Designing a minibinder against an NlpC/P60 domain-containing protein

The target is an NlpC/P60 domain-containing protein from Ligilactobacillus equi.

Target sequence: MDTASLLAYAQNFIGTPYQWGGSTPAGFDCSGFTQYVFSHFGKNIGRTTYQQQYAGTRISVDQAQPGDLLFWGDSPYHVAIYLGNGQYISAPTYGQTVSIQSMAYYYPSFAVRVN

Starting binder sequence: GEEEERKKVKEYKKEYIEDFFELVYKVFKKEGKEALKKHIEDMIRYLKMAKLNAKGFGYDDEFEEGLEYMKEQMKKYGLYDELKELLEEIEKLQ

This is the structural model for those sequences.
Amino acid sequence: MDTASLLAYAQNFIGTPYQWGGSTPAGFDCSGFTQYVFSHFGKNIGRTTYQQQYAGTRISVDQAQPGDLLFWGDSPYHVAIYLGNGQYISAPTYGQTVSIQSMAYYYPSFAVRVN
Amino acid sequence: GEEEERKKVKEYKKEYIEDFFELVYKVFKKEGKEALKKHIEDMIRYLKMAKLNAKGFGYDDEFEEGLEYMKEQMKKYGLYDELKELLEEIEKLQ
């Protein structure tokens, strides 16, 4: 799987509204967004953040590379796709849209490199 | 339509709750009650956000059904005492 293609595909959805329980371009929640992007490239990472944390190799945030999943919390409760250079793309929360955000303002707990 | 979207929300809610309880049950058995603290905090944070989302989309009934299902799962796993703080928050959200 080509990381540059995955990240370009993910960015096509900037502006898509957040929708609790959403998993399509009509509206996404955080894990619905990541699921939709990775499924386009033949990767089934699961529907929930709980499932997605097991979609690959767990790594520390300081070792994350572009295309890795980033997770917040120990459970976890939120997920995004790392773009590199301290930036990530996610479906953030109610009233917002898929967008690029900085780890400087909201630092993740761990990362997963998808198999 | 709207009915199809409500079905997706119900399925997601159920799957999410079941995943949480499988996780905390395994954590409790392996590491004990103290290890549950951060998982409980994560779920409380999620529920507060989910309540606002449900209100914003008109899914208040589906949110309430989820809270009841969480209490059912606590009973199923025998974890009421271990998840007391979470139960208290669920009751505040109701």

All structures and binding effects described here come from computation, not from measurement.

1. The first trial makes the binder substitution Glu15His, and the direction of predicted binding is steeply downward. In the starting design, our first reference, Glu15 on helix 1 rests against target Thr48 and hydrogen-bonds to target Gln51. With histidine, the binder cannot be placed reliably on the target. The ring probably cannot reproduce the reach and hydrogen bonding of the flexible carboxylate side chain.

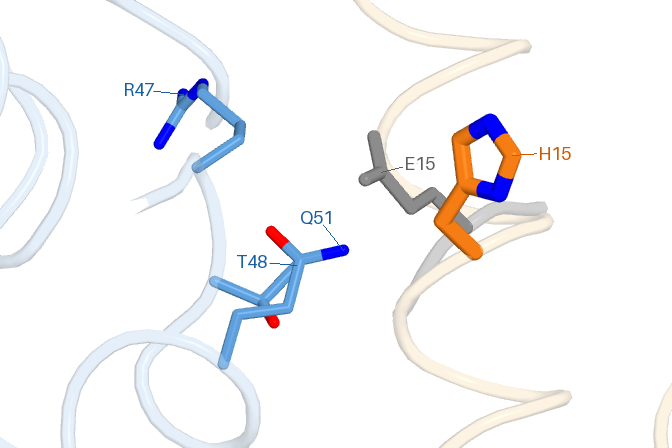
Glu15His beside target Arg47, Thr48 and Gln51, with the old side chain gray, the new one orange and target residues blue. Only one of the repeated predictions is pictured each time, with dashes for its possible hydrogen bonds; the text goes by what most predictions agree on, which may be fewer bonds.

2. Checked in silico, Tyr46Trp with Met49Glu looks like an upgrade. On helix 2, Tyr46 hydrogen-bonds to target Trp20, whereas Trp46 packs against it. Met49 only grazes target Tyr18 and Thr93, while Glu49 hydrogen-bonds to that threonine. The new polar contact may help offset the loss of packing by binder Ala54, Tyr59 and Phe63 on target Trp20, though neither substitution can be credited alone. This variant becomes the reference.

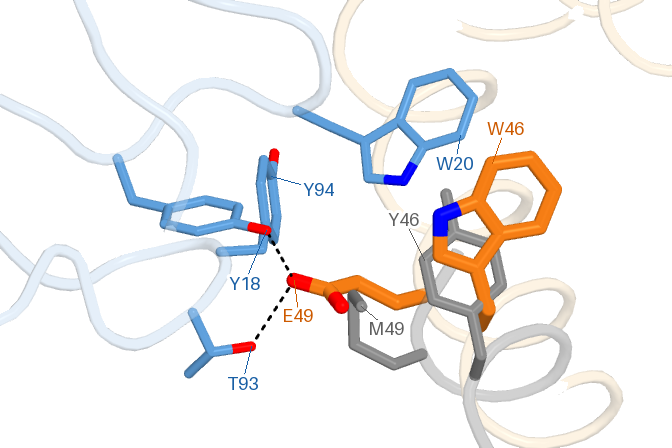
Tyr46Trp and Met49Glu with target Tyr18, Trp20, Thr93 and Tyr94.

3. In terms of predicted binding, Asn53Val is a long step backward from the reference. Asn53 on helix 2 lies against target Trp20, and the valine variant has no trustworthy binding position. Valine branches close to the backbone, so it may crowd the indole ring. Asn53 stays.

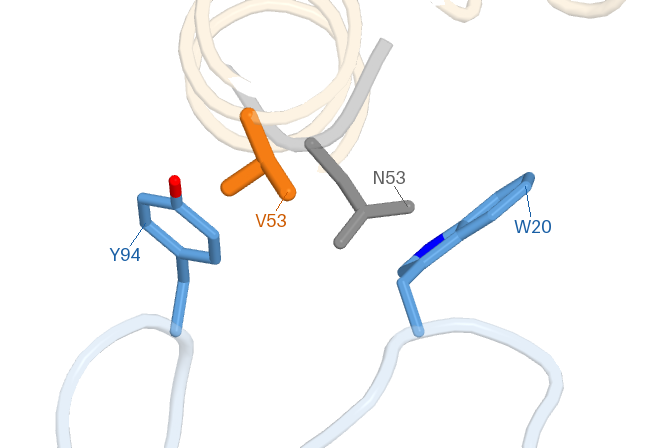
Asn53Val, overlaid on the reference pose, near target Trp20 and Tyr94.

4. Tyr16Glu yields a binder expected to grip the target about as firmly as the reference. Tyr16 on helix 1 contacts target Thr48 and Tyr50, and glutamate keeps only the first. Among other shifts, binder Arg45 gains a hydrogen bond to target Tyr77 while binder Asp42 loses one to target Ser75. Gains and losses may cancel, and the substitution is not kept.

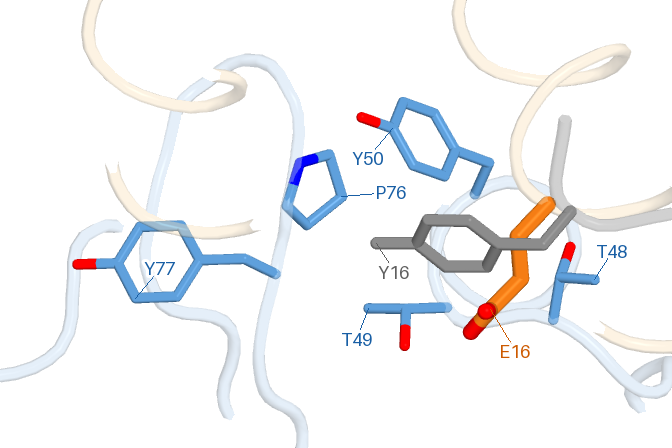
Tyr16Glu with target Thr48, Tyr50 and Pro76.

5. With Asp42Ser and Glu49Ala, both on helix 2, computed binding falls sharply. Asp42 hydrogen-bonds to the backbone of target Asp74 and Ser75 and to that serine's side chain, while Glu49 bonds to target Thr93. Without the two carboxylates, no dependable complex emerges. Lost polar anchoring is the likely cause, but the two effects cannot be separated. The reference stands.

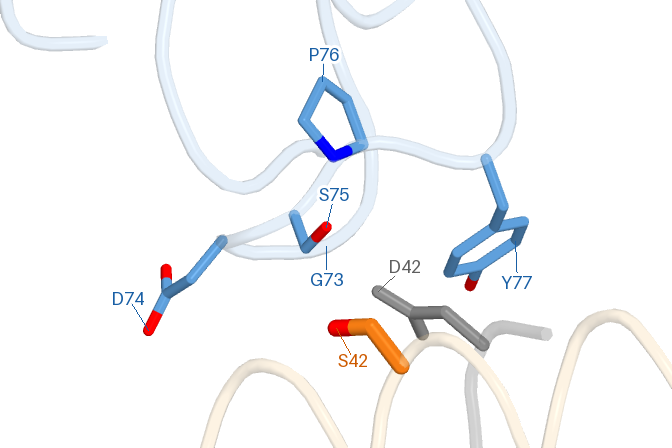
Asp42Ser beside target residues Gly73 through Tyr77.

6. Val9Ala with Asn53Gly looks like an upgrade in the model. On helix 1, Ala9 touches target Gly21 just as valine does, and Gly53 gives up most of the asparagine's contact with target Trp20. These contacts do not explain the gain, although relief of crowding at binder position 53 would also fit trial 3. Both substitutions are carried forward.

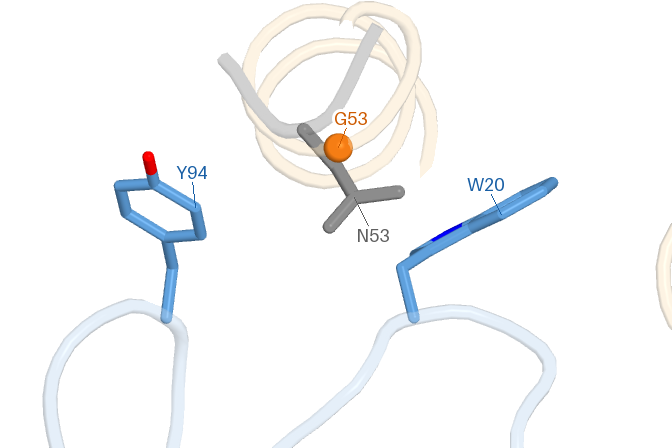
Asn53Gly with target Trp20 and Tyr94.

7. His39Phe with Arg45Tyr is a step backward in predicted binding. His39 on helix 2 packs against target Asp74 and hydrogen-bonds to target Ser75, whereas phenylalanine, lacking ring nitrogens, makes no lasting contact. The binder also sits differently, with its position 45 moving from target Tyr77 to target Thr48. Either substitution could be responsible, and neither is kept.

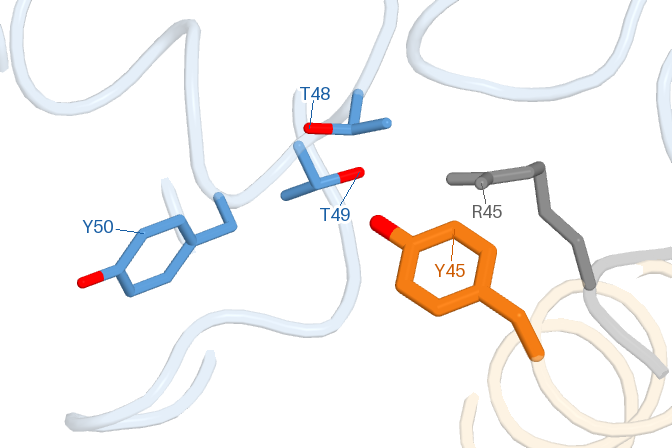
Arg45Tyr near target Thr48, Thr49 and Tyr50, with the old binder overlaid on the new pose.

8. Lys13Leu yields a binder predicted to grip the target more firmly than the reference. Both side chains reach from helix 1 to target Trp20, but uncharged leucine plausibly offers the indole a better hydrophobic partner. Binder Ala54 and Tyr59 regain contact with that ring, while binder Tyr12 and Trp46 lose it. Leu13 joins the reference.

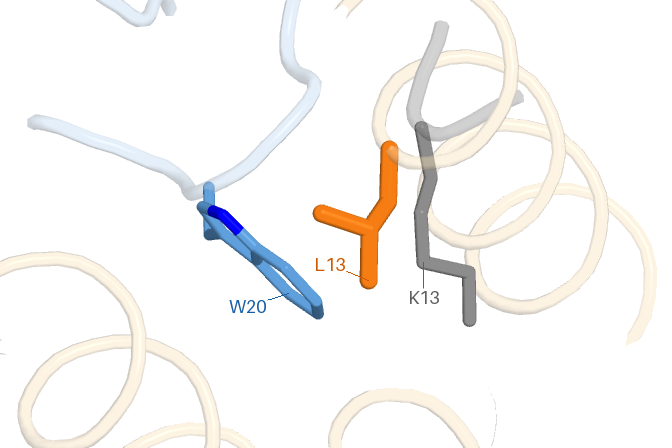
Lys13Leu beside target Trp20.

9. For Asp42Ser with Phe57Ser, the predicted direction is far downward. Ser42 keeps the hydrogen bond to the backbone of target Asp74 but loses those to target Ser75 and the packing against target Tyr77. Further along helix 2, Phe57 leans on target Gln19, whereas Ser57 only brushes target Trp20 and Tyr94. A new salt bridge from binder Lys38 to target Asp74 apparently cannot compensate. Both substitutions are dropped.

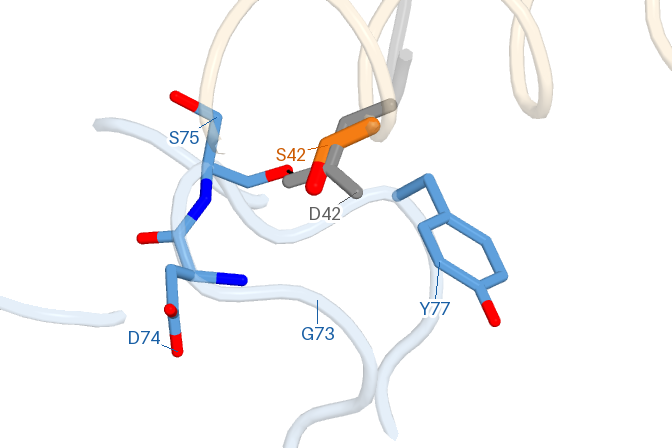
Asp42Ser with target Gly73, Asp74, Ser75 and Tyr77.

10. Checked computationally, Lys8Arg with Arg45Tyr looks like an upgrade. Lys8 on helix 1 has no stable target partner, and Arg8 only skims target Gly21 and Ser23. Tyr45 keeps the arginine's contact with target Tyr77, where pairing two aromatic rings may help, though its effect is not isolated. The gain comes despite binder Asp42 losing its bond to the side chain of target Ser75. Both substitutions are kept.

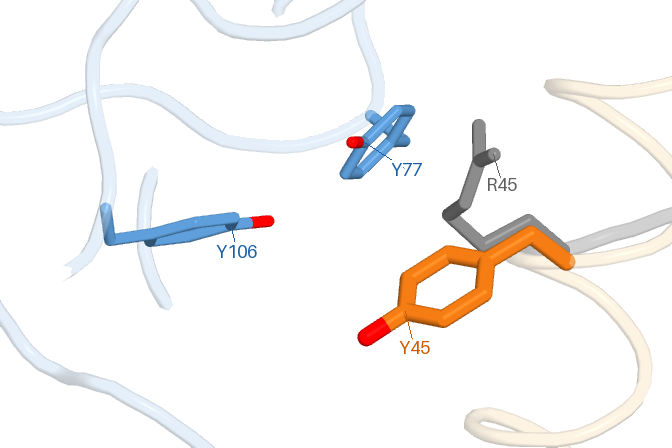
Arg45Tyr with target Tyr77 and Tyr106.

11. In terms of modelled binding, His39Phe alone is a large step backward. Histidine engages target Asp74 and Ser75, while the phenylalanine variant finds no convincing placement. This polar loop seems to need a hydrogen-bonding partner, which also makes His39Phe the likelier cause of the loss in trial 7. His39 stays.

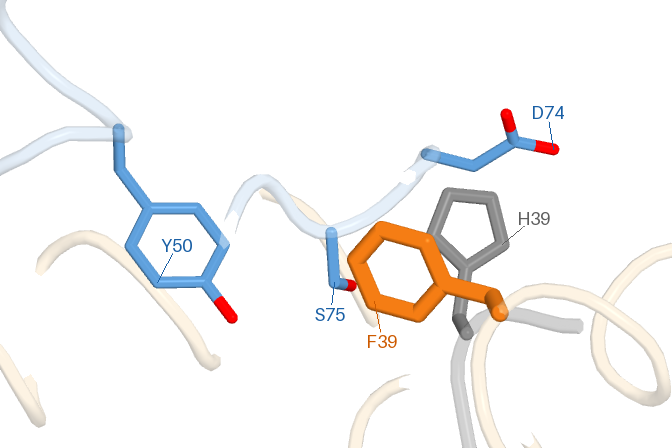
His39Phe, overlaid on the reference pose, near target Tyr50, Asp74 and Ser75.

12. Tyr16His with His39Phe yields a binder expected to grip far less firmly. In the reference, Tyr16 touches target Thr48 and Tyr50 and bonds to the backbone of target Pro76, while His39 bonds to target Ser75. The variant's position on the target is uncertain. Because His39Phe does such damage alone, we learn little about Tyr16His. Neither is kept.

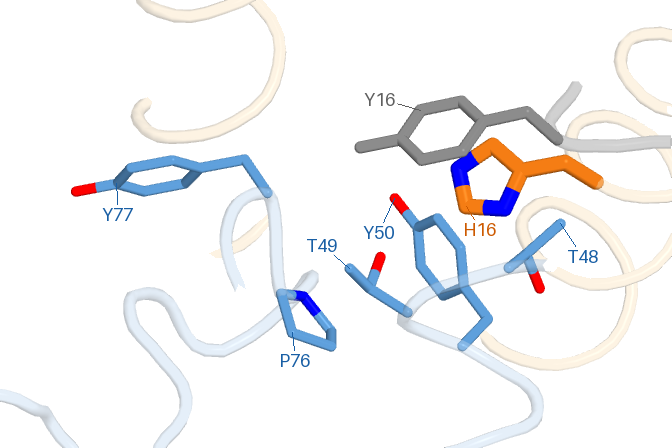
Tyr16His, overlaid on the reference pose, near target Thr48, Tyr50 and Pro76.

13. With Tyr59Leu, predicted binding moves sharply downward. Tyr59 on helix 3 rests against target Trp20, but leucine holds no persistent contact, perhaps because it is too short. Helix 1 shifts too: binder Tyr16 leaves target Thr48 and Tyr50, while binder Tyr12 gains a hydrogen bond to target Asp29. Hydrophobicity alone seems insufficient at binder position 59, and the tyrosine stays.

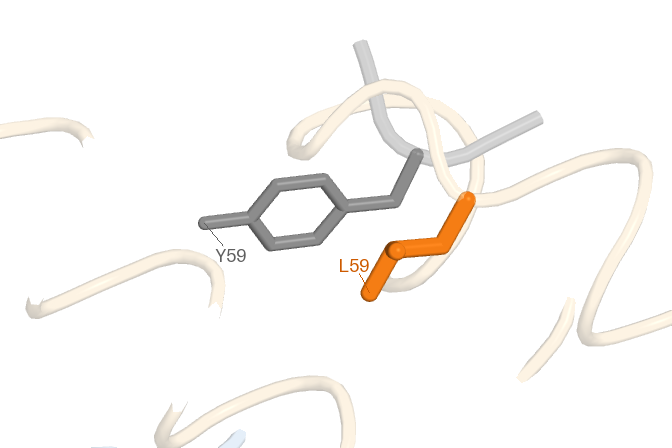
Tyr59Leu, with the old binder overlaid on the new pose and no target residue near enough to draw.

14. In silico, Tyr12Arg looks like a major downgrade. Tyr12 on helix 1 lies against target Gly21, Arg47 and Thr48. Arginine keeps the first two contacts but brings its positive charge close to target Arg47. Repulsion is the likely penalty, a reminder that touching the same residues does not guarantee suitable chemistry. The reference is unchanged.

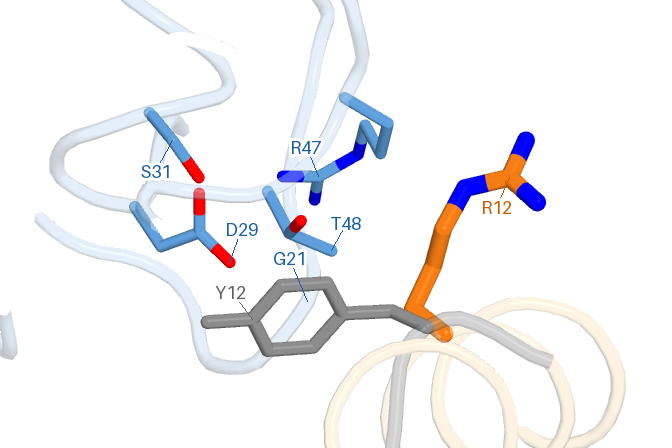
Tyr12Arg with target Gly21, Asp29, Arg47 and Thr48.

15. Lys48Arg with Gly56Ile is a predicted improvement over the reference. Both sit on helix 2. Neither lysine nor arginine at position 48 holds on to the target, and isoleucine, like glycine, only grazes target Tyr94. The contacts leave the gain unexplained, although replacing a flexible glycine might steady the helix. Both substitutions are carried forward.

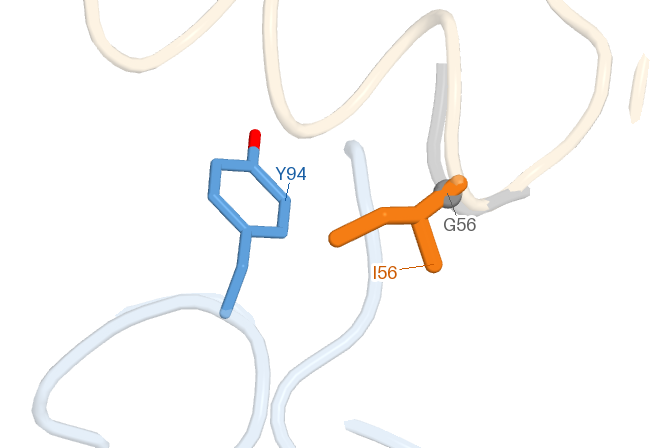
Gly56Ile beside target Tyr94.

16. Tyr16His alone yields a binder modelled to grip about as firmly as the reference. Histidine keeps the contact with target Tyr50 and loses that with target Thr48, the reverse of glutamate in trial 4, while binder Ile56 settles against target Tyr94. Binder position 16 thus appears fairly tolerant. With no clear gain, Tyr16 stays.

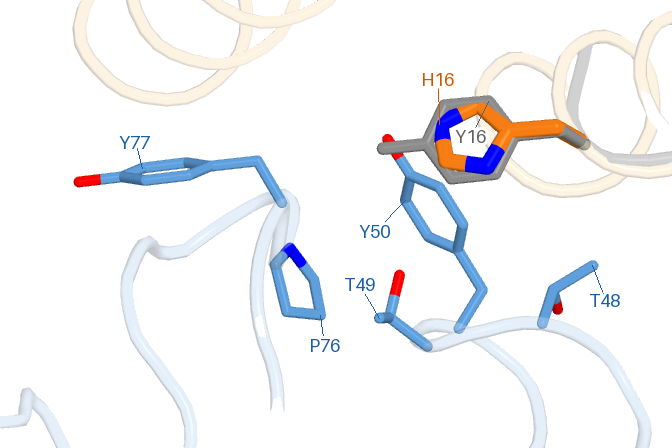
Tyr16His with target Thr48, Tyr50 and Pro76.

17. For Glu5Thr with His39Tyr, the computed direction is downward. Position 5 on helix 1 scarcely reaches target Gln19 with either side chain. Tyr39 still lies against target Asp74 and Ser75 but lacks histidine's hydrogen bonds to that serine's backbone and side chain. Their loss is the more plausible cause, since the longer tyrosine places its polar group elsewhere. Neither substitution is kept.

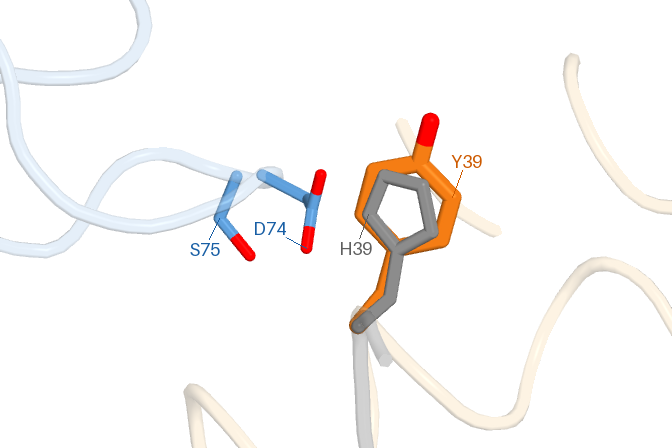
His39Tyr with target Asp74 and Ser75.

18. In the model, Asp42Ala with Ala54Arg looks like a severe downgrade, with no reliable bound arrangement. Alanine cannot make the hydrogen bonds that the Asp42 side chain offers the backbone of target Asp74 and Ser75. Also on helix 2, Arg54 puts bulk and charge where a methyl group meets target Trp20. Either change could be disruptive, and both are dropped.

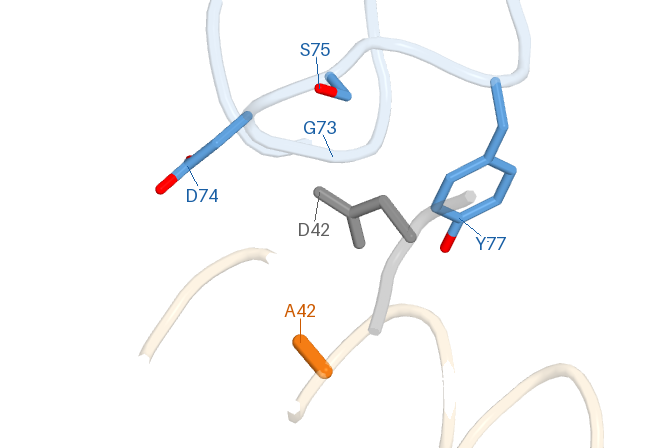
Asp42Ala, overlaid on the reference pose, near target Gly73, Asp74, Ser75 and Tyr77.

19. In terms of predicted binding, Phe20Tyr with His39Asn is a step backward. On helix 1, Tyr20 keeps the phenylalanine's contact with target Tyr50 but not with target Ser75. Asn39 still bonds to that serine's side chain, yet loses histidine's backbone bond and its packing against target Asp74 and Ser75. Histidine may suit this loop by combining a compact ring with hydrogen bonding, though Phe20Tyr could share the blame. The reference stands.

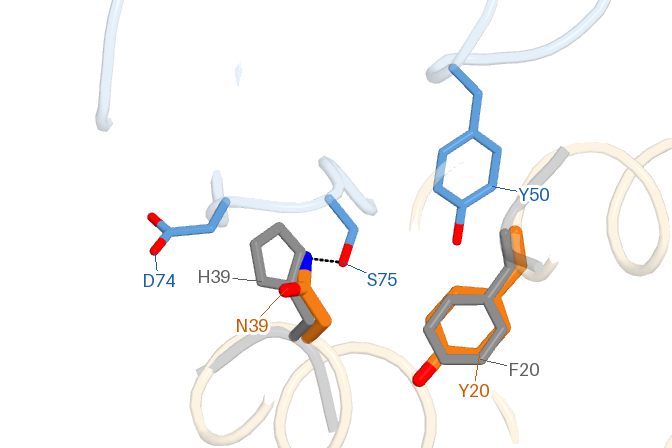
Phe20Tyr and His39Asn with target Tyr50, Asp74 and Ser75.

The best design overall comes from trial 15 and carries Lys8Arg, Val9Ala, Lys13Leu, Arg45Tyr, Tyr46Trp, Lys48Arg, Met49Glu, Asn53Gly and Gly56Ile. It is predicted to bind far better than the starting design, and its interface is modelled with confidence.

Final binder sequence: GEEEERKRAKEYLKEYIEDFFELVYKVFKKEGKEALKKHIEDMIYWLREAKLGAKIFGYDDEFEEGLEYMKEQMKKYGLYDELKELLEEIEKLQ

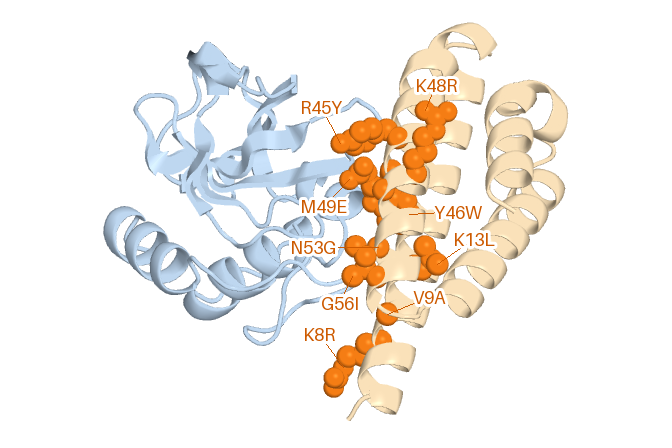
The final complex, with the target pale blue, the binder pale orange and side chains that differ from the start as orange spheres.

Around target Trp20, the predictions favor a hydrophobic binder surface built from Ala54, Phe57, Tyr59 and Phe63. They prefer leucine to lysine at binder position 13 and tyrosine to leucine at 59, and they accept glycine but not valine at 53.

At the target loop containing Asp74 and Ser75, they favor compact hydrogen-bonding side chains, namely binder His39 and Asp42. Every variant replacing either fares worse, although Asp42 is never changed alone. Binder Tyr45 and Trp46 set aromatic rings against target Tyr77, and binder Glu49 bonds to target Thr93, but each arrives with another substitution, so its own contribution is uncertain.

Along helix 1, the favored design offers the carboxylates of Glu15 and Asp19 to target Thr48 and Gln51, and covers target Tyr50 with Phe20, Leu23 and the tolerant position 16. The predictions argue against histidine at binder position 15, a positive charge at binder position 12 beside target Arg47, and any variant that strips the binder of His39 or Asp42.